Designing a minibinder against a bacterial PTS EIIB domain

A phenylalanine stood at the heart of the site on the target, a bacterial PTS EIIB type-2 domain-containing protein. It shared a helix with two methionines, near a glycine-rich turn and a loop bearing two isoleucines. No experiment was performed, so every structure and every effect on binding was a computed prediction.

Target sequence: MKILAVCGSGLGSSFMLEMNVQQILGELGVSGIEVEHSDLSSATPDSADLFIAAKDIAEGMGHLGEVIVIESIIDMDGLRAKLKEVLAQKGLL

Starting binder sequence: SKEKFKDAFRNFLKENIPDEETVEELIREFEERVKNKSPDLTDEDYFIIFIDALVEFLKRGGITDKEDIRKFLRLARKYFLKVL

The predicted pose of the binder on its target:
């Protein structure tokens, strides 16, 4: 499984989101999930199995597939809660 | 405010980049990116603008190794959470 962290035009912010997702996966003890980052214009349906982005960016991602919508890329508690919910739903926790 | 975050980002950069000209150049880049933005930017909006400018600047300076970039991003995240 591959997760793609997506932000608007800035690669620094998508890189930060990727880094935060990887940290949380490590804290949850989850392995076997590849995480990468991209700007929105570079993302395609084939880029990943699952996408994660803040709400304003996610509104432009309806063509890509399943998107995890978050409130903040640096709110680790919110990000952890959302990732736990989605991964449990998929049987990966 | 913009001035609060500019000062905080300058201090962060001075702790991590020894060349003062480089620090001020990155601060000018941050200012340019904020210049045409809404006055209603949140604290996170300022941080996002800064880390986008930081990563672009590092890459232009030849720092393209992902782990080196991650080190700067971890320091920036830690500093931002501590100051705010």
């Amino acid at each position: 499984m591959k997760i793609l962290a997506v932000c608007g035009s800035g690669l620094g912010s998508s890189f930060m989101l990727e880094m935060n997702v990887q940290q949380i996966l490590g804290e949850l003890g989850v392995s076997g999930i590849e995480v990468e980052h991209s700007d929105l214009s570079s993302a395609t349906p084939d880029s990943a199995d699952l996408f994660i982005a803040a709400k304003d960016i996610a509104e432009g991602m309806g063509h890509l597939g399943e998107v995890i919508v978050i409130e903040s890329i640096i709110d680790m508690d919110g990000l952890r809660a959302k990732l736990k919910e989605v991964l449990a739903q998929k049987g990966l926790l | 405010s913009k001035e609060k975050f500019k000062d905080a980002f300058r201090n962060f950069l001075k702790e991590n980049i020894p060349d003062e000209e480089t620090v001020e150049e990155l601060i000018r880049e941050f200012e340019e990116r904020v210049k045409n933005k809404s006055p209603d930017l949140t604290d996170e909006d300022y941080f996002i603008i800064f880390i986008d400018a930081l990563v672009e600047f590092l890459k232009r300076g030849g720092i393209t190794d992902k782990e080196d970039i991650r080190k700067f991003l971890r320091l920036a995240r830690k500093y931002f959470l501590k100051v705010l």

The 84-residue binder used its third and fourth helices. On the third, D52 hydrogen-bonded to the target's G12 and S13, while E44, F47 and I48 met the target's S72–I74 loop. The fourth lay along the target's F15, M16 and M19. Each step altered the template, the best binder so far, which was replaced only after a predicted gain.

Step 1, E44I/F47Y/D52N/R74Q, gave a large predicted loss. Isoleucine could not keep the hydrogen bonds from position 44 to the target loop, Y47 only grazed target M16 and I74, and Q74 left target M19. N52 still bonded to the target backbone but lacked aspartate's charge. Any of these might have contributed.

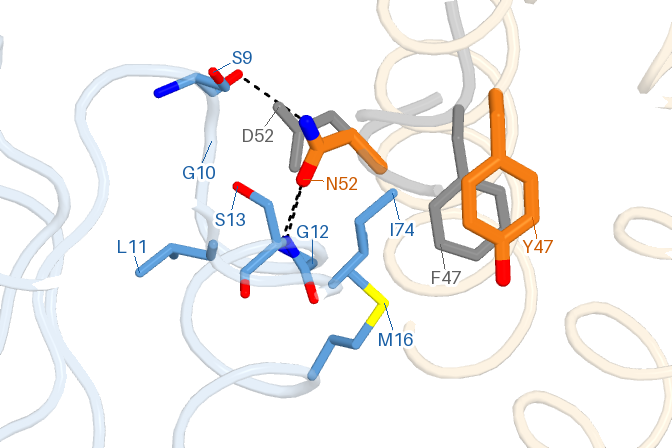
D52N and F47Y near target G12, S13, M16 and I74, with old side chains gray, new ones orange and target residues blue. Throughout, dashed lines are the polar contacts of just the one model drawn; some don't hold up in repeat predictions, and the text doesn't count them.

In step 2, R70G/L73M was predicted to diminish binding. Glycine gave up arginine's packing on target F15 and M19 and its salt bridge to target E18, although binder K66 took over that bridge. M73 added a contact with target G12, apparently without making up the difference.

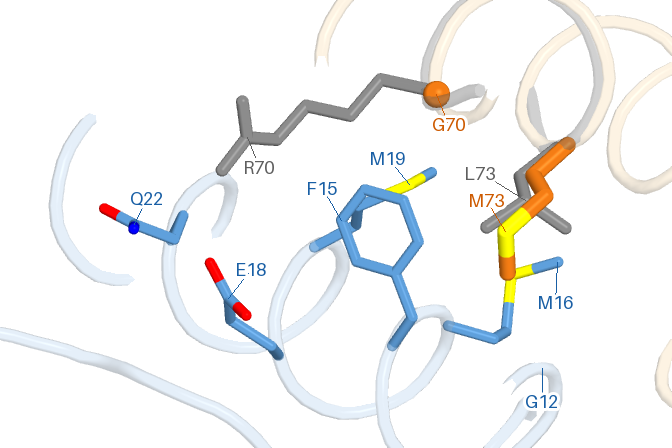
L73M and R70G near target F15, E18 and M19.

E44D/L73M brought a predicted loss in step 3. The shorter D44 kept its hydrogen bond to target S72 but not to the I73 backbone, and M73 lacked leucine's contact with target M19. Appearing in both pairs, the flexible methionine was a plausible culprit.

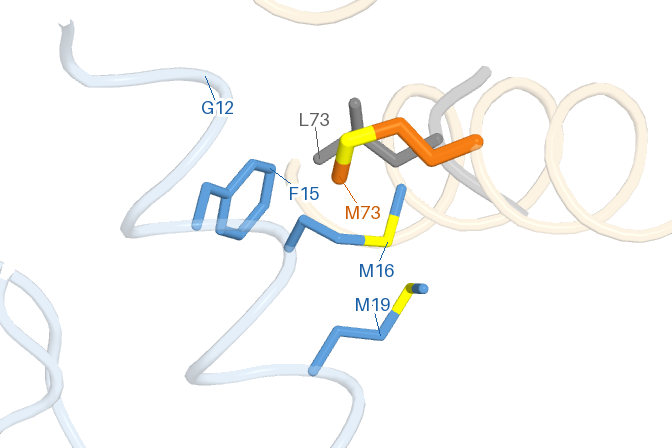
L73M beside target F15, M16 and M19.

Step 4 combined V55Y/R70G for a predicted gain and supplied a new template. Valine had reached only target G12, whereas the tyrosine ring also covered L11 and F15. Glycine offers little room-filling bulk, so a partner's ring can lie close against it. Since G70 again shed contacts, tyrosine was the likelier source of the gain.

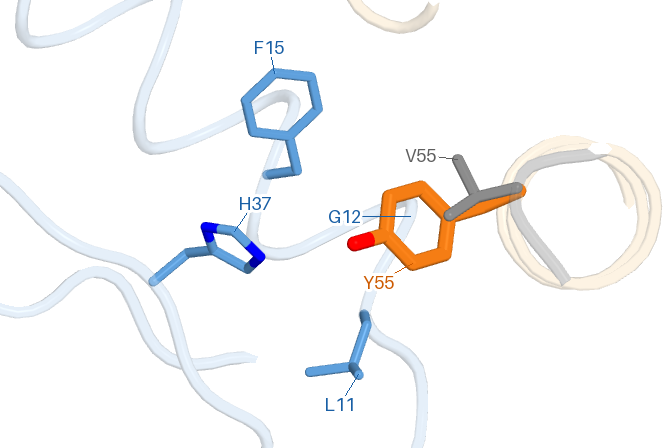
V55Y beside target L11, G12 and F15.

With E44Y/E56A, step 5 produced a predicted loss. Y44 spread across the target loop and bonded to the I73 backbone, but surrendered the hydrogen bond to S72, which may have mattered more. Position 56 had no stable target contact before or after.

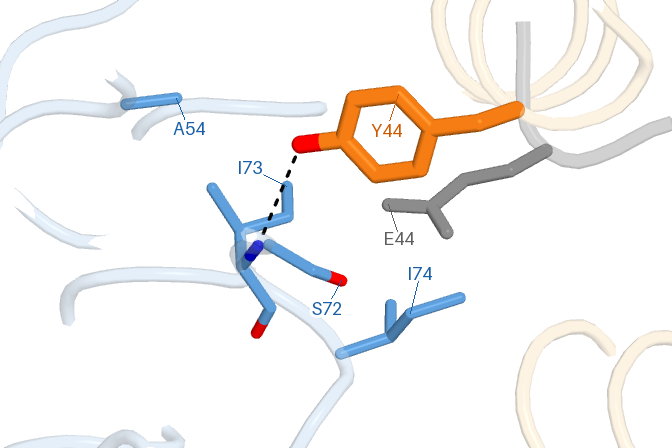
E44Y beside target S72, I73 and I74.

Step 6 tried G70V/L81V, which was predicted to diminish binding. V70 restored packing on target F15 and M19, while V81 lost leucine's faint touch on target I74. The contacts offered no clear explanation, though valine's branched side chain generally suits helices poorly.

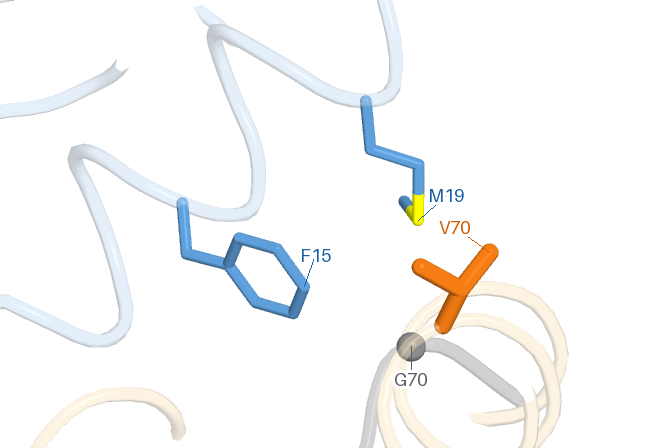
G70V beside target F15 and M19.

A large predicted loss followed I48F/F80R in step 7. F48 reached target I74 as well as I73, and R80 stayed against I74. A charge now sat on a hydrophobic patch, and the bulkier F48 may have crowded the loop. Binder R77 also lost its hold on target M16 and the I74 backbone.

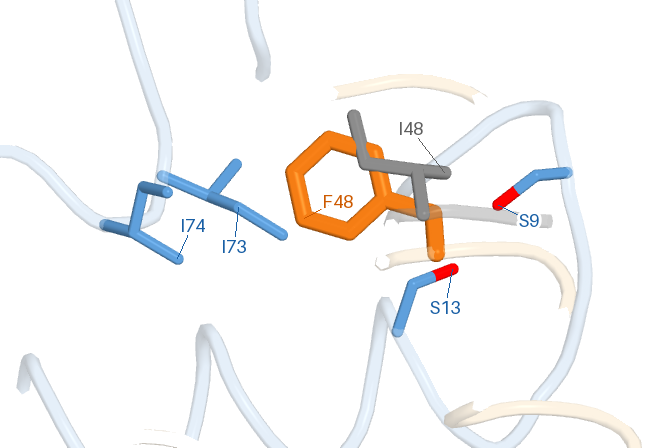
I48F near target S13, I73 and I74.

In step 8, E44D/Y55W was predicted to boost binding and became the template. This time D44 bonded to both target S72 and the I73 backbone. W55 covered the same target residues as tyrosine, with a broader ring. Either could have helped, and the contrast with step 3 suggested that aspartate's fit depended on its surroundings.

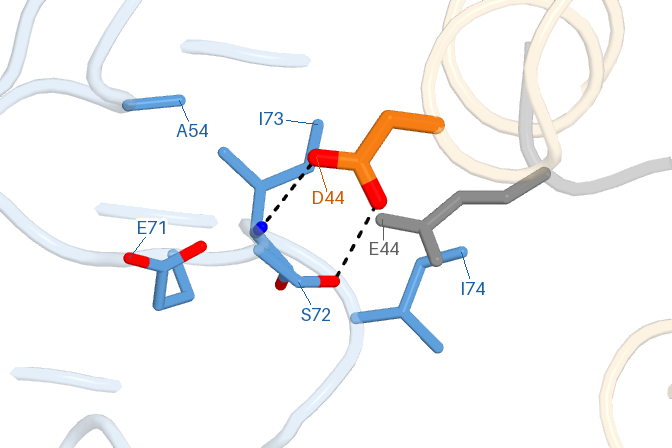
E44D beside target S72, I73 and I74.

Step 9, I51M/W55Y, left predicted binding about level, and the template stood. M51 touched target G12 and M16 as isoleucine had, and Y55 retained tryptophan's partners. Similar chemistry on the same surface was consistent with the tie.

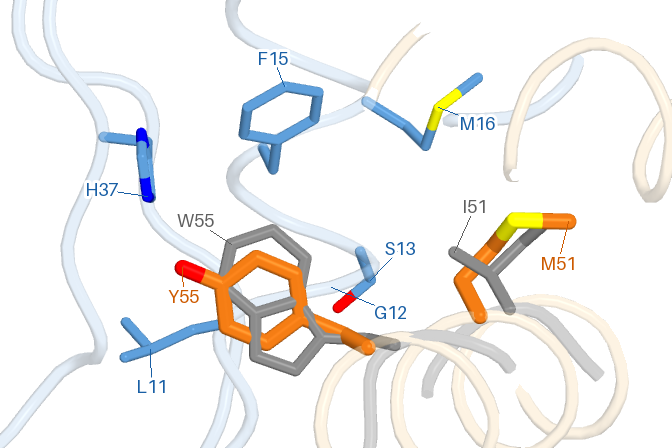
W55Y and I51M near target L11, G12, F15 and M16.

F47Y/I48D/L81S/L84R led to a large predicted loss in step 10, and the complex could not be modelled with confidence. All four original residues had lain on or near target I73 and I74. Polar and charged replacements probably suited that oily surface badly, since burying them means stripping away water.

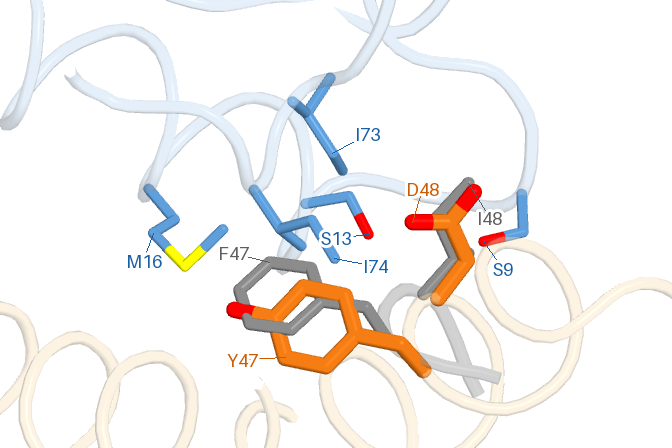
F47Y and I48D near target S13, I73 and I74.

Step 11, L26I/W55Y, was predicted to diminish binding sharply. Y55 kept the ring's contacts, and position 26 had no lasting contact with the target, yet D44 let go of target I73. Because W55Y had been tolerated in step 9, L26I may have disturbed the binder's own fold.

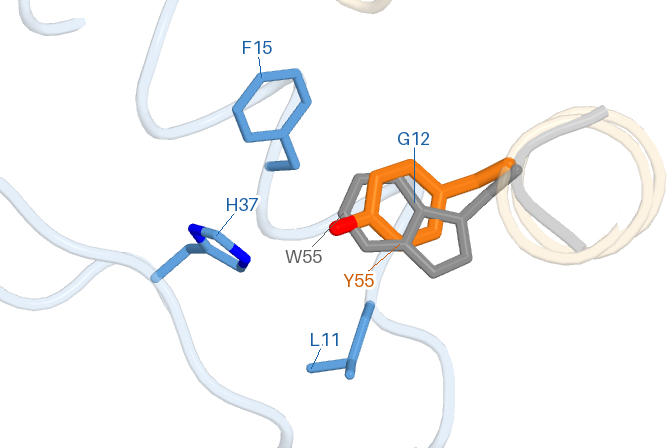
W55Y beside target L11, G12 and F15.

For L73M/R77Q, in step 12, the predicted loss was large. M73 held target F15 but released M16. Q77 exchanged arginine's bond to the target I74 backbone for one to N20, and D44 again slipped from target I73. Suspicion of M73 grew, though it had never been tested alone.

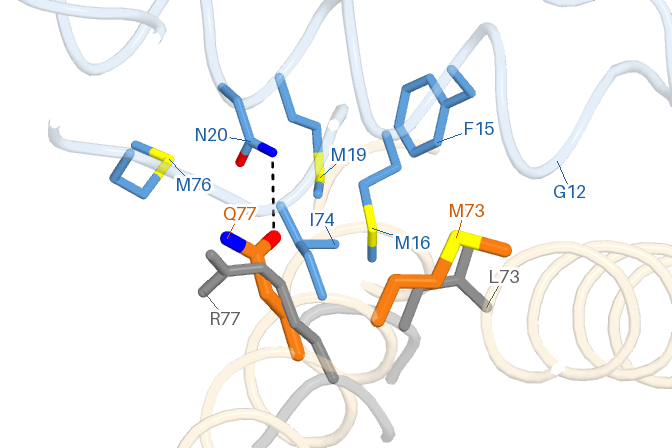
R77Q and L73M near target F15, M16, N20 and I74.

Step 13 introduced F47S/I48M/R77A/L84F, with a large predicted loss. M48 preserved isoleucine's contacts, but S47 abandoned target I73 and I74, A77 lost the backbone bond to I74, and F84 found no stable partner. D44 also lost its hydrogen bonds, so a weakened grip on the target loop seemed responsible.

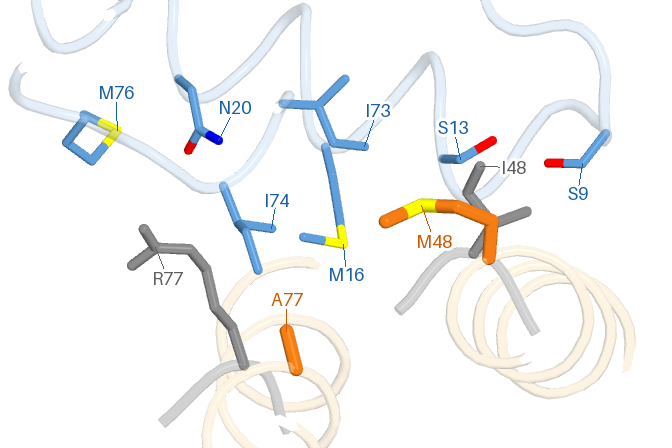
I48M and R77A near target S13, M16, I73 and I74.

K66N/R74W was predicted to diminish binding greatly in step 14. N66 still met target F15, and W74 extended from target M19 to N20 and Q23. Meanwhile, D44 and L73 lost packing elsewhere. The large ring may have shifted the binder, or the two lost positive charges may have mattered against this acidic target.

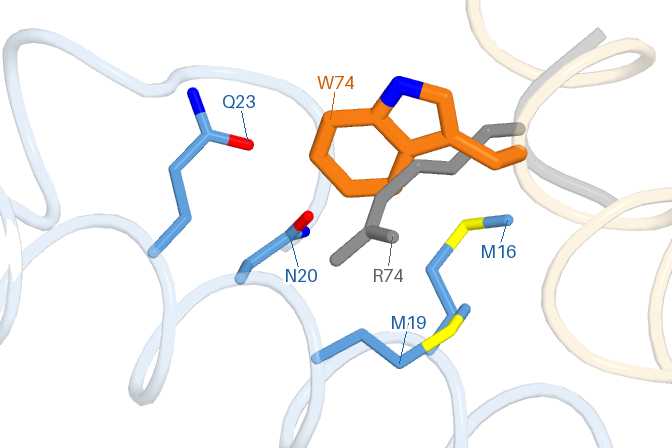
R74W beside target M19, N20 and Q23.

Step 15, W55T/L73I, ended in a large predicted loss. Threonine reached only target G12, leaving L11 and F15 without the ring. The binder's I73 kept leucine's partners, so the smaller side chain at 55 was the more visible cost.

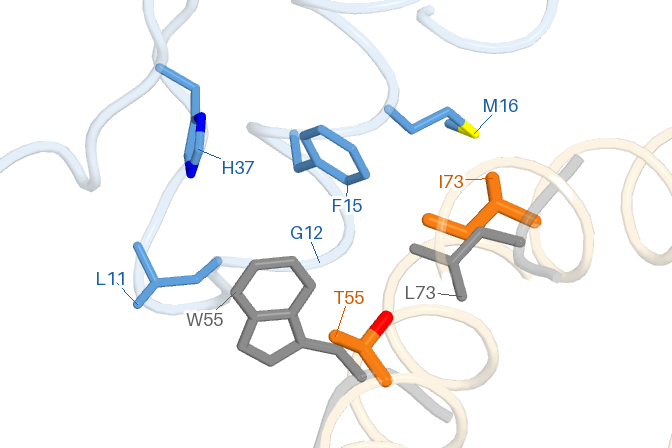
L73I and W55T near target L11, G12, F15 and M16.

In step 16, N36A/I51M/W55Y/R77Q delivered a predicted gain and was carried forward. M51 added target S13, Y55 kept L11 and G12 but left F15, and Q77 bonded to target N20 in place of the I74 backbone. A36, away from the interface, may have steadied its helix. As I51M/W55Y had been neutral, the other two changes probably tipped the balance, separately or in combination.

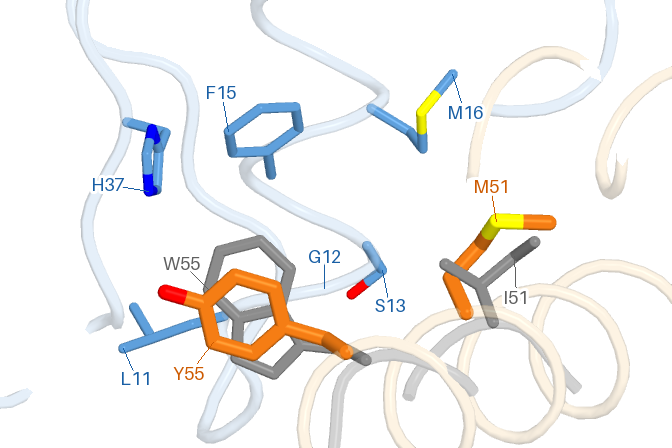
W55Y and I51M near target L11, G12, S13 and M16.

Y55I/K66N/R74S/L84V caused a large predicted loss in step 17. I55 lost target L11, and N66 lost the salt bridge to target E18. S74 was too short for arginine's hydrogen bonds to target M19, N20 and Q23. V84 held on to target I74, but D52 lost its bonds to S13, leaving several plausible causes.

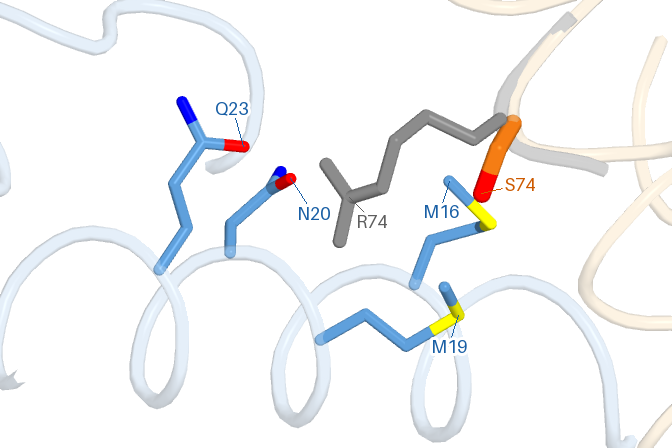
R74S near target M19, N20 and Q23.

Step 18, F57Y/L81F, was predicted to boost binding and became the template. Leucine had only brushed target I74, whereas F81 rested on both I74 and M76. This fuller hydrophobic cover probably helped, although Y57, which made no stable target contact, could have acted through the fold.

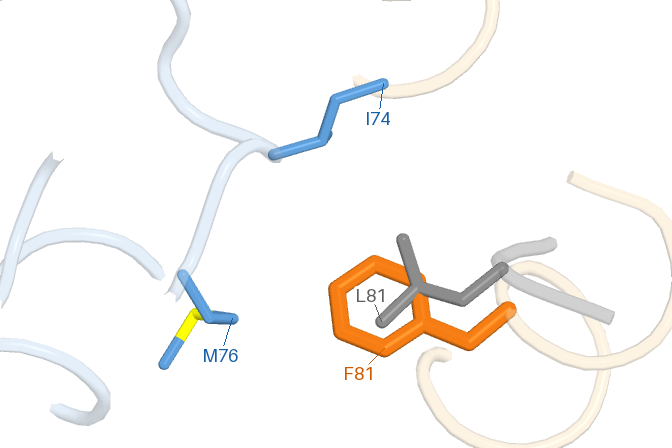
L81F beside target I74 and M76.

This design was the best overall, with a confidently modelled interface and a large predicted gain over the start. It carried N36A/E44D/I51M/V55Y/F57Y/R70G/R77Q/L81F.

Final binder sequence: SKEKFKDAFRNFLKENIPDEETVEELIREFEERVKAKSPDLTDDDYFIIFMDALYEYLKRGGITDKEDIGKFLRLAQKYFFKVL

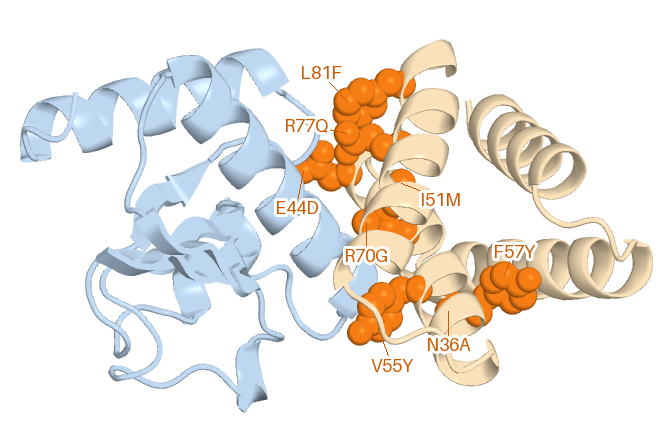
The final complex, with the target pale blue, the binder pale orange and side chains differing from the start as orange spheres.

The predictions favored a broad hydrophobic face held by a few polar anchors. On the binder, that meant tyrosine or tryptophan at 55 over target L11 and G12, isoleucine or methionine at 51, and I69 and L73 against target F15. Binder F47, I48, F80, F81 and L84 supplied nonpolar cover around target I73, I74 and M76. The anchors were D52 at target G12 and S13, an acidic residue at 44 for target S72, K66 for target E18, and Q77 for target N20.

The predictions disfavored polar or charged replacements against the target's isoleucine pair, smaller side chains at 55, and replacing L73, K66 or R74. They also urged caution with changes away from the interface, such as L26I. Because every step combined changes, these preferences remained inferences about individual positions.